# A minibinder on the helices and loops of a Nitrospira DUF3168 protein

The surface covered by this binder, on a DUF3168 domain-containing protein from Nitrospira, was formed by two helical segments and their neighboring loops. It mixed aliphatic side chains with basic and polar ones. The binder was a helical miniprotein of 68 residues.

Target sequence: MLTAEVLDAIGGLTAHVKAYAATLPSIVHLKAVPSGVKPSAEAMDSYEVIVTRTQRQSAGTPYKGLNESLVCSLEAFEQGNLIGTVQALLTIIDQLERMQRDTEIEVGRVDEKRLTEYRVALRKVLPGNQPELAEAGRAS

Starting binder sequence: SRVTIEELLRIADEGIRFAESKGSERAYEYFEDVKQWIEVVGVDDDDQEEMGRRLRNAIKIFERRLSQ

Predicted starting complex, target first:
Amino acid sequence: MLTAEVLDAIGGLTAHVKAYAATLPSIVHLKAVPSGVKPSAEAMDSYEVIVTRTQRQSAGTPYKGLNESLVCSLEAFEQGNLIGTVQALLTIIDQLERMQRDTEIEVGRVDEKRLTEYRVALRKVLPGNQPELAEAGRAS
Amino acid sequence: SRVTIEELLRIADEGIRFAESKGSERAYEYFEDVKQWIEVVGVDDDDQEEMGRRLRNAIKIFERRLSQ
């Protein structure tokens, strides 16, 4: 398994999180339970395909160490737990950076930029959500 | 930055206390969720000032709506 393939997987999962977050009302629990809002079955299946393929490809490589966090992200996503999903993906990025520091993997300059971009994208999924932005509508 | 995150947490706590004083479940849930986001996910340095403005504005919006 190549570093670029792992980053492609993380990028795909990040895109699913962004797409799901864009469907949420701005005043909704980030916890799944009260709202009942969950990703579509199609989104859940697509997310799971990426996780399952990555787990299979990671066997016998240093990337096997990511599997626990990959599963946590899938479980959180299926529950509509946005915070838990983002936390698990950020943990994966942290694990990759640790593996790079420990020389377990090689992460080139292009791949480092991709990791930074994914971290920024994940942190911007719900920054400053406000009732006025969703409900005021008057400025139109 | 660390001081900036601490200020964001203070504003979220102010929002929670406001929600509790008004008995507003909706306001409480909003500020609790935002506080958890700041603690678990974090806020990029470049976004912290804007996030602070948005949180203070949210308190004003809820205050206005609950004062009817």

At each step, a script introduced a few mutations into the working design, the best one found up to that point. All structures and effects described here were computed, by predicting each complex and assessing its interface, and none was measured.

## Helix 2 and the target's loops

Step 1 was Tyr30→His/Arg54→Ile. Binder Tyr30, in helix 2, hydrogen-bonded to the backbone of target Asn129, and Arg54, in helix 3, to that of target Gly128. The mutations compromised predicted affinity. No reliable pose emerged. Isoleucine cannot make a side-chain hydrogen bond and histidine has less reach than tyrosine, so either could have mattered.

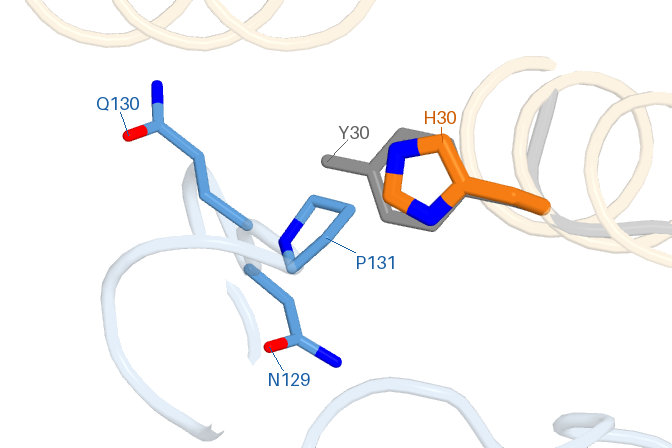
Tyr30→His overlaid on the earlier pose, with the old side chain gray, the new one orange, and target Asn129, Gln130 and Pro131 blue. The close-ups each come from a single predicted structure, whose polar contacts are dashed; the description keeps to bonds found in a majority of the models.

Step 2 was Glu29→Leu/Tyr30→Arg/Phe62→Trp. Binder Glu29 lay against target His29 and Tyr30 against target Asn129, while Phe62 had no steady partner. Of the two, the working design was the better predicted binder. The variant's placement was uncertain, leaving the cause unresolved.

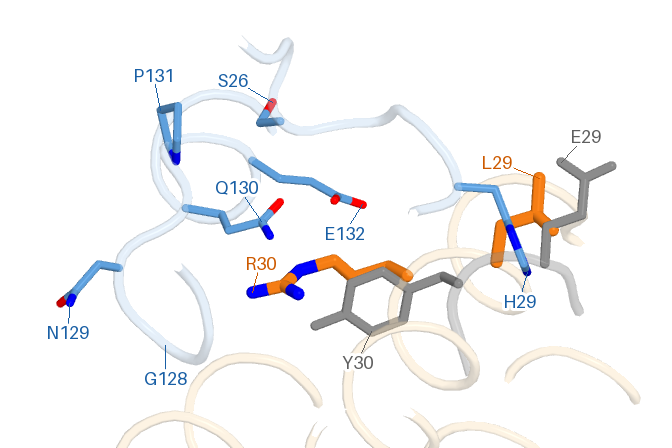
Tyr30→Arg and Glu29→Leu, with target His29 and Gly128 through Glu132.

Step 3, Glu29→Leu/Arg65→Lys, changed the same neighbor of target His29 and a helix 3 arginine that grazed target Glu135. With these introduced, binding was predicted to weaken greatly, and no dependable pose remained. Since lysine preserves charge, losing the glutamate was a plausible cause, though not an isolated one.

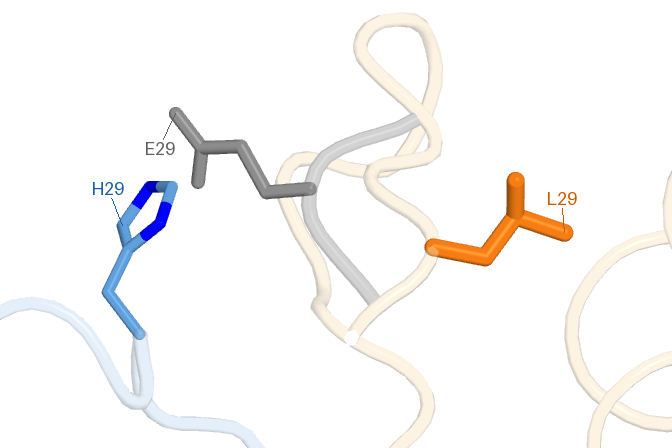
Glu29→Leu overlaid on the earlier pose, with target His29.

## The helical patch and its borders

Step 4 was Val41→Trp/Asn57→His. Binder Val41, in helix 2, rested on target Val86 and Arg123, and its backbone hydrogen-bonded to the latter; Asn57 had no steady contact. When the pair went in, predicted affinity fell sharply. The complex could not be modelled with confidence, perhaps because tryptophan was too bulky for the valine's site.

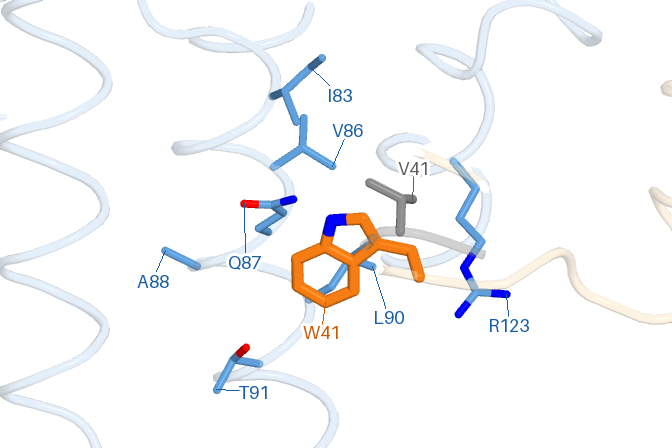
Val41→Trp, with target Val86, Gln87, Leu90 and Arg123.

Step 5 was Glu29→Ser/Trp37→Met. Binder Glu29 touched target His29, and Trp37 spread across target Leu30, Leu82, Ile83, Val125 and Leu126. The mutations severely compromised computed affinity. There was no trustworthy pose, but a flexible methionine would probably cover that hydrophobic patch less well than a broad indole ring.

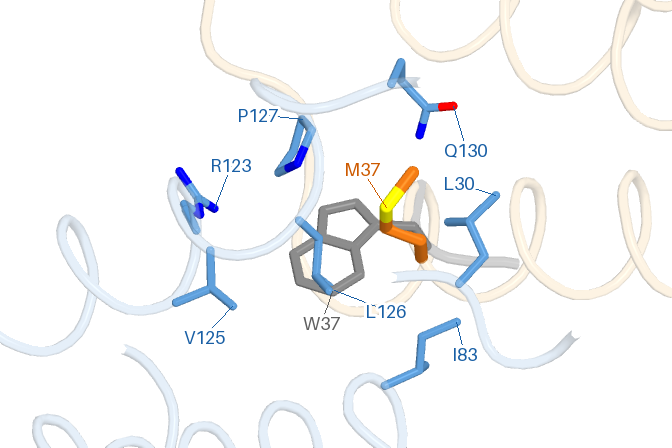
Trp37→Met, with target Leu30, Ile83, Val125 and Leu126.

Step 6 was Arg26→Tyr/Arg54→Asn. Binder Arg26 leaned on target Ile27, while Arg54 reached target Gly128 and Gln130. Neither the variant nor the working design was clearly the better predicted binder, so the mutations were not kept. Tyr26 met target Val28 and Ala136, whereas the shorter Asn54 lost the backbone hydrogen bond. Elsewhere, binder Val34, Trp37 and Asp46 gained contacts with target Ile27, Val86 and Lys124, respectively. Gains and losses may have cancelled.

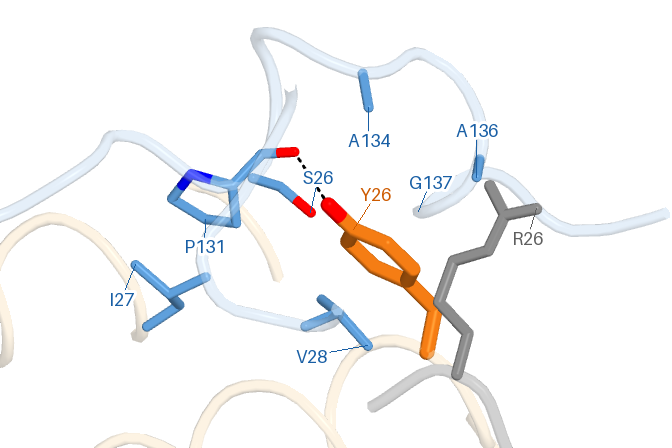
Arg26→Tyr, with target Ile27, Val28 and Ala136.

Step 7, Tyr30→Asp/Arg65→Leu, replaced the ring bonded to target Asn129 and the arginine that brushed target Glu135. With both introduced, modelled binding weakened greatly. No pose was reliable, though aspartate would probably reproduce neither tyrosine's reach nor its flat packing surface.

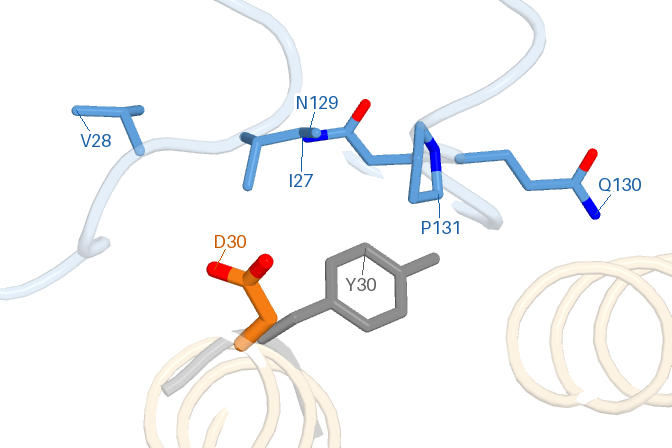
Tyr30→Asp overlaid on the earlier pose, with target Ile27, Val28 and Asn129.

Step 8, Glu29→Phe/Arg54→Lys, altered the binder's contacts with target His29, Gly128 and Gln130. When these went in, predicted affinity fell steeply, with no convincing pose. Step 6 had tolerated losing Arg54, which cast some suspicion on Phe29 without clearing the lysine.

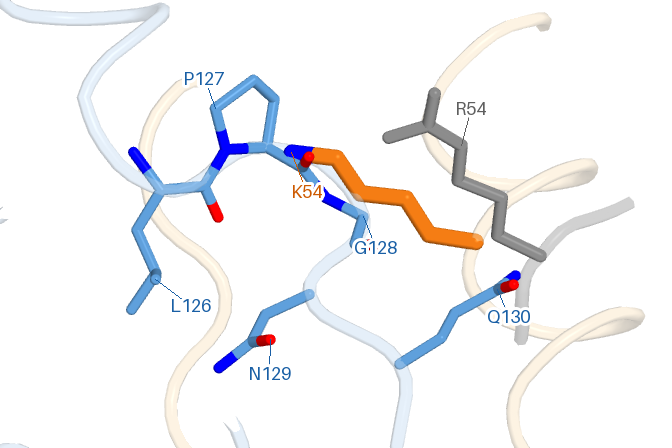
Arg54→Lys overlaid on the earlier pose, with target Leu126 through Gln130.

Step 9 was Tyr30→Asn/Trp37→Gln/Leu55→Thr. The two binder aromatics contacted target Asn129 and the hydrophobic patch, respectively; Leu55 had no steady partner on the target. The mutations badly compromised predicted affinity, and the placement became uncertain. Smaller polar side chains probably gave up packing surface, and threonine might also have unsettled helix 3.

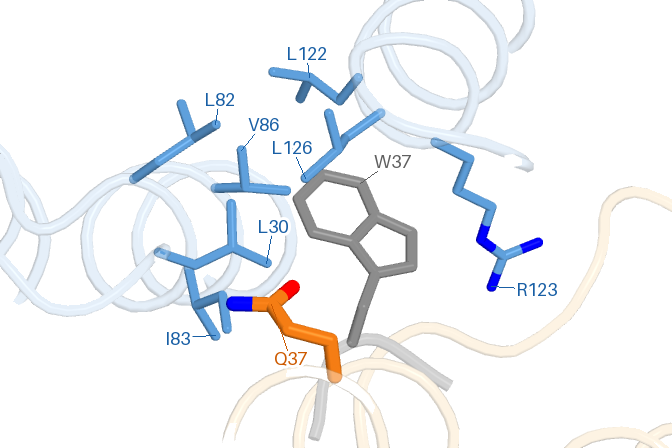
Trp37→Gln overlaid on the earlier pose, with target Leu30, Leu82, Ile83 and Leu126.

## The basic rim and the surface within it

Step 10 was Glu7→Asp/Gln36→Glu/Ile61→Tyr. Binder Glu7, in helix 1, made no steady target contact, Gln36 lay on target Ile83, and Ile61 skimmed target Pro131. Of the two designs, the better predicted binder was the variant, which became the working design. Glu36 kept Ile83 and added a salt bridge to target Lys31, Tyr61 settled against target Ile27, and Trp37 gained target Val86. Asp7 still lacked a steady contact. Charge pairing and aromatic packing could both have helped, but their contributions could not be separated.

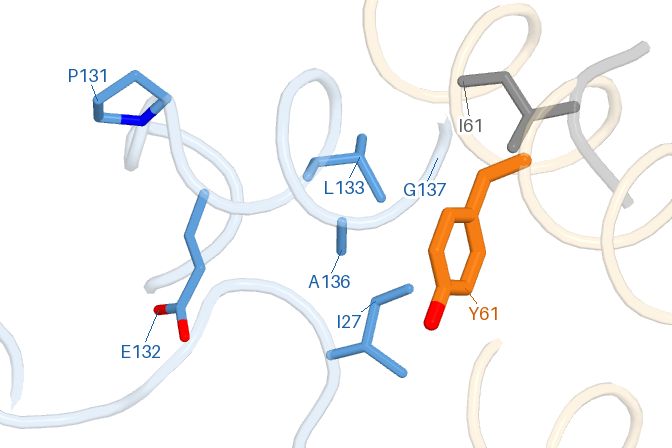
Ile61→Tyr, with target Ile27, Pro131 and Leu133.

Step 11 was Asp47→Leu/Arg54→Val, both in helix 3. Binder Asp47 formed a salt bridge with target Lys124, and Arg54 now hydrogen-bonded to target Gly128 and Asn129. With these introduced, binding was expected to weaken. Leu47 still touched Lys124, Val54 only grazed target Leu133, and binder Asp44 stopped packing against target Arg123. Nonpolar contact apparently did not repay the lost polar interactions.

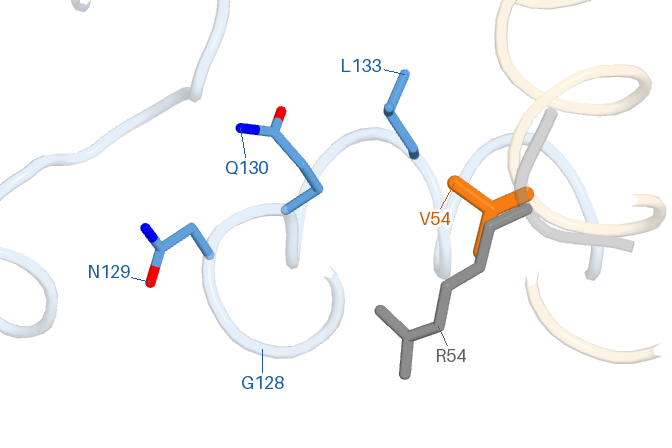
Arg54→Val, with target Gly128, Asn129, Gln130 and Leu133.

Step 12, Trp37→Glu/Tyr61→Lys, replaced the binder rings lying on the hydrophobic patch and on target Ile27. When the pair went in, computed affinity fell. The pose shifted: Glu37 retained only target Leu126 and bonded to the Gly128 backbone, while Lys61 paired with target Glu135. Despite new contacts with target Pro127 and Leu133, binder Asp33 lost target Leu30 and Val41 lost target Val86. Charged side chains probably suited these nonpolar sites poorly.

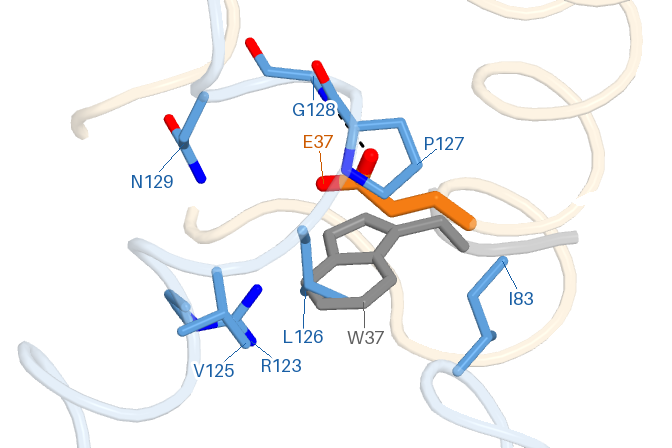
Trp37→Glu, with target Ile83, Val125, Leu126 and Gly128.

Step 13 was Val41→Ile/Glu50→Asp. Binder Val41 sat against target Val86 and Arg123, and Glu50 had no steady contact. The mutations greatly boosted predicted affinity, and both were carried forward. Ile41 preserved valine's contacts and backbone hydrogen bond while extending to target Gln87 and Leu90. Asp50 merely brushed target Gln130, and binder Arg54 gained target Leu126. One extra carbon may have filled a space that the tryptophan of step 4 overfilled, although neither mutation was tested alone.

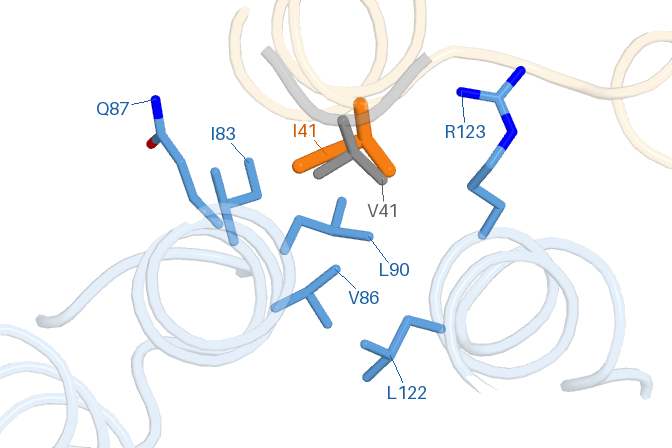
Val41→Ile, with target Val86, Gln87, Leu90 and Arg123.

## Helix 2 and the binder loop that follows it

Step 14 was Arg26→Glu/Glu29→Leu/Asp44→Leu. Binder Arg26 lightly touched target Ile27, Glu29 lay on target His29, and Asp44 formed salt bridges with target Arg123 and Lys124. Of the two, the working design was predicted to bind better. Glu26 made only glancing contacts, and both leucines kept their predecessors' neighbors. Leu44 could not form the salt bridges, a loss that may have outweighed new contacts from binder Ile41 to target Ile83 and from Arg54 to target Pro127.

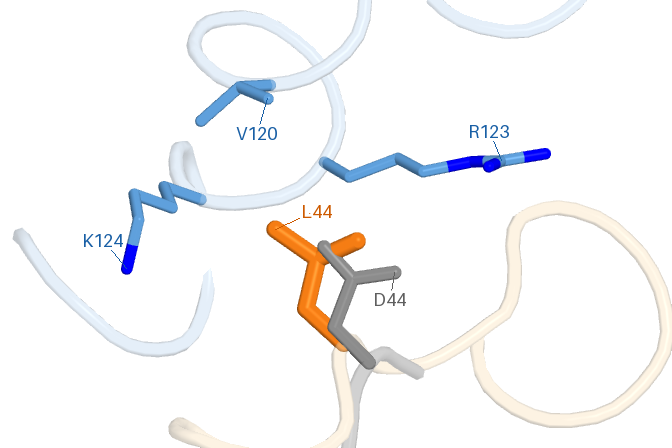
Asp44→Leu, with target Val120, Arg123 and Lys124.

Step 15 was Asp33→Leu/Val43→Gln. Binder Asp33 hydrogen-bonded to the backbone of target Leu30, and Val43 scarcely reached target Arg123. With these introduced, modelled binding weakened greatly. No dependable pose remained, but leucine could have left that backbone group without a polar partner.

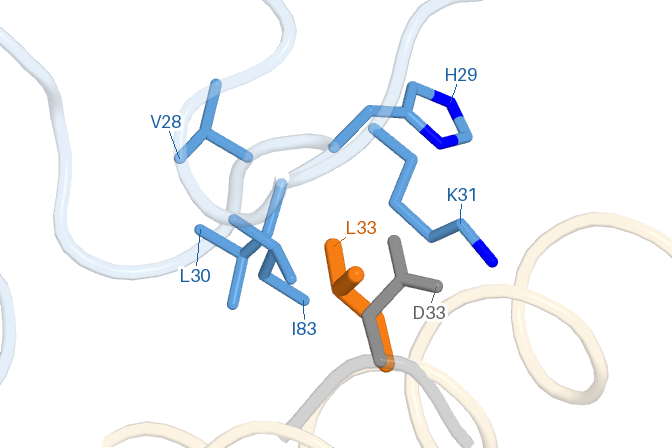
Asp33→Leu overlaid on the earlier pose, with target His29, Leu30 and Lys31.

Step 16, Glu29→Tyr/Val43→Trp, changed the residue beside target His29 and the loop valine at the edge of target Arg123. When the two rings went in, predicted affinity fell sharply. Without a reliable pose, contacts could not explain the drop.

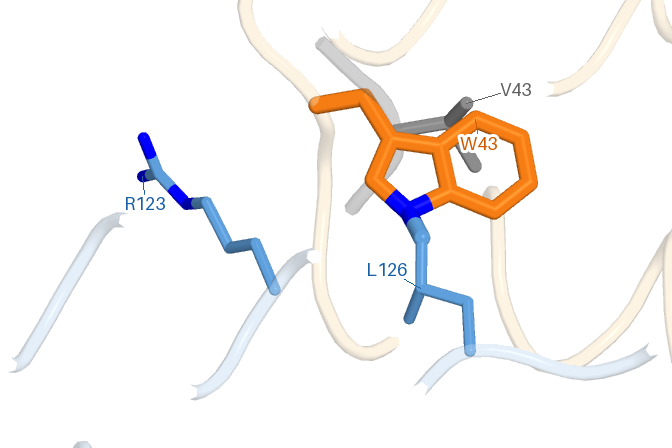
Val43→Trp, with target Arg123 and Leu126.

Step 17, Glu29→Leu/Asp44→Leu, replaced the acids that met target His29 and the Arg123–Lys124 pair. The mutations severely compromised predicted affinity and left the placement uncertain. The variant in step 14 differed only by also carrying Glu26 and had suffered less. That added negative charge may have partly compensated, although its faint contacts offered no clear explanation.

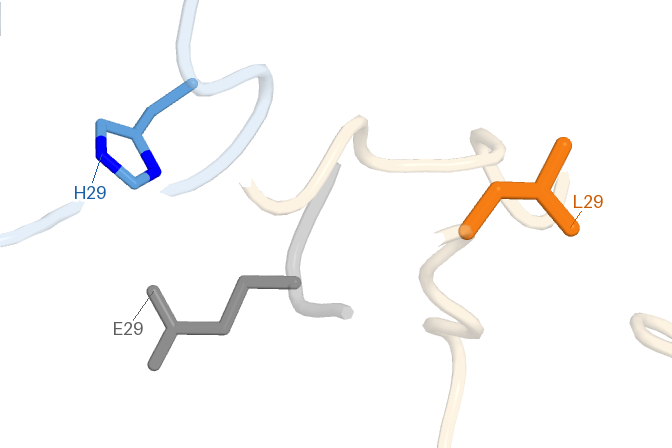
Glu29→Leu overlaid on the earlier pose, with target His29.

## The whole interface

The best design came from step 13 and carried Glu7→Asp/Gln36→Glu/Val41→Ile/Glu50→Asp/Ile61→Tyr. It was predicted to bind far better than the starting design, through a confidently modelled interface.

Final binder sequence: SRVTIEDLLRIADEGIRFAESKGSERAYEYFEDVKEWIEVIGVDDDDQEDMGRRLRNAIKYFERRLSQ

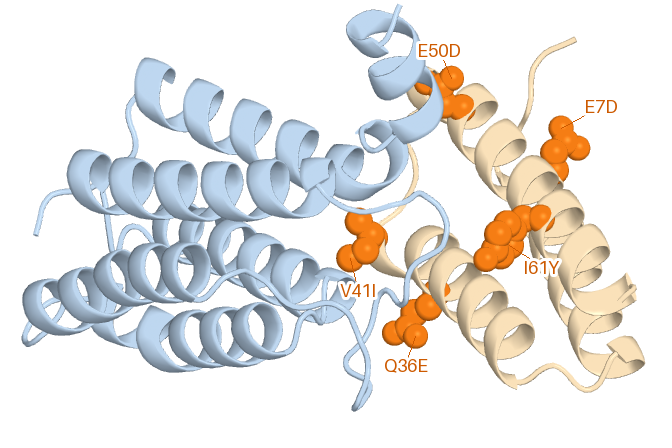
The final complex, with the target pale blue, the binder pale orange, and side chains that differ from the start as orange spheres.

The predictions favored a hydrophobic center on binder helix 2: a broad tryptophan at 37 over target Leu82, Ile83, Val86, Val125 and Leu126, and a medium-sized, branched isoleucine at 41 reaching target Leu90. Beside this center, binder aromatics Tyr30, Tyr61 and Phe62 gathered around target Ile27 in the final model.

At the rim, the favored design set acids against bases, with binder Glu36 facing target Lys31, Asp44 facing Arg123 and Lys124, and Asp46 and Asp47 also facing Lys124. It supplied hydrogen bonds to the target backbone too, from binder Asp33 to Leu30, Tyr30 to Ser26, and Arg54 to Ser26 and Leu126.

The predictions disfavored variants that shrank or charged binder positions 30 and 37, put tryptophan at 41, or traded interface acids for leucine. Every variant lacking Glu29 also fared worse, despite that residue's modest contact. Because mutations always came in groups, these preferences remained inferences, but together they favored keeping the aromatics and rim acids while enlarging the nonpolar center only a little.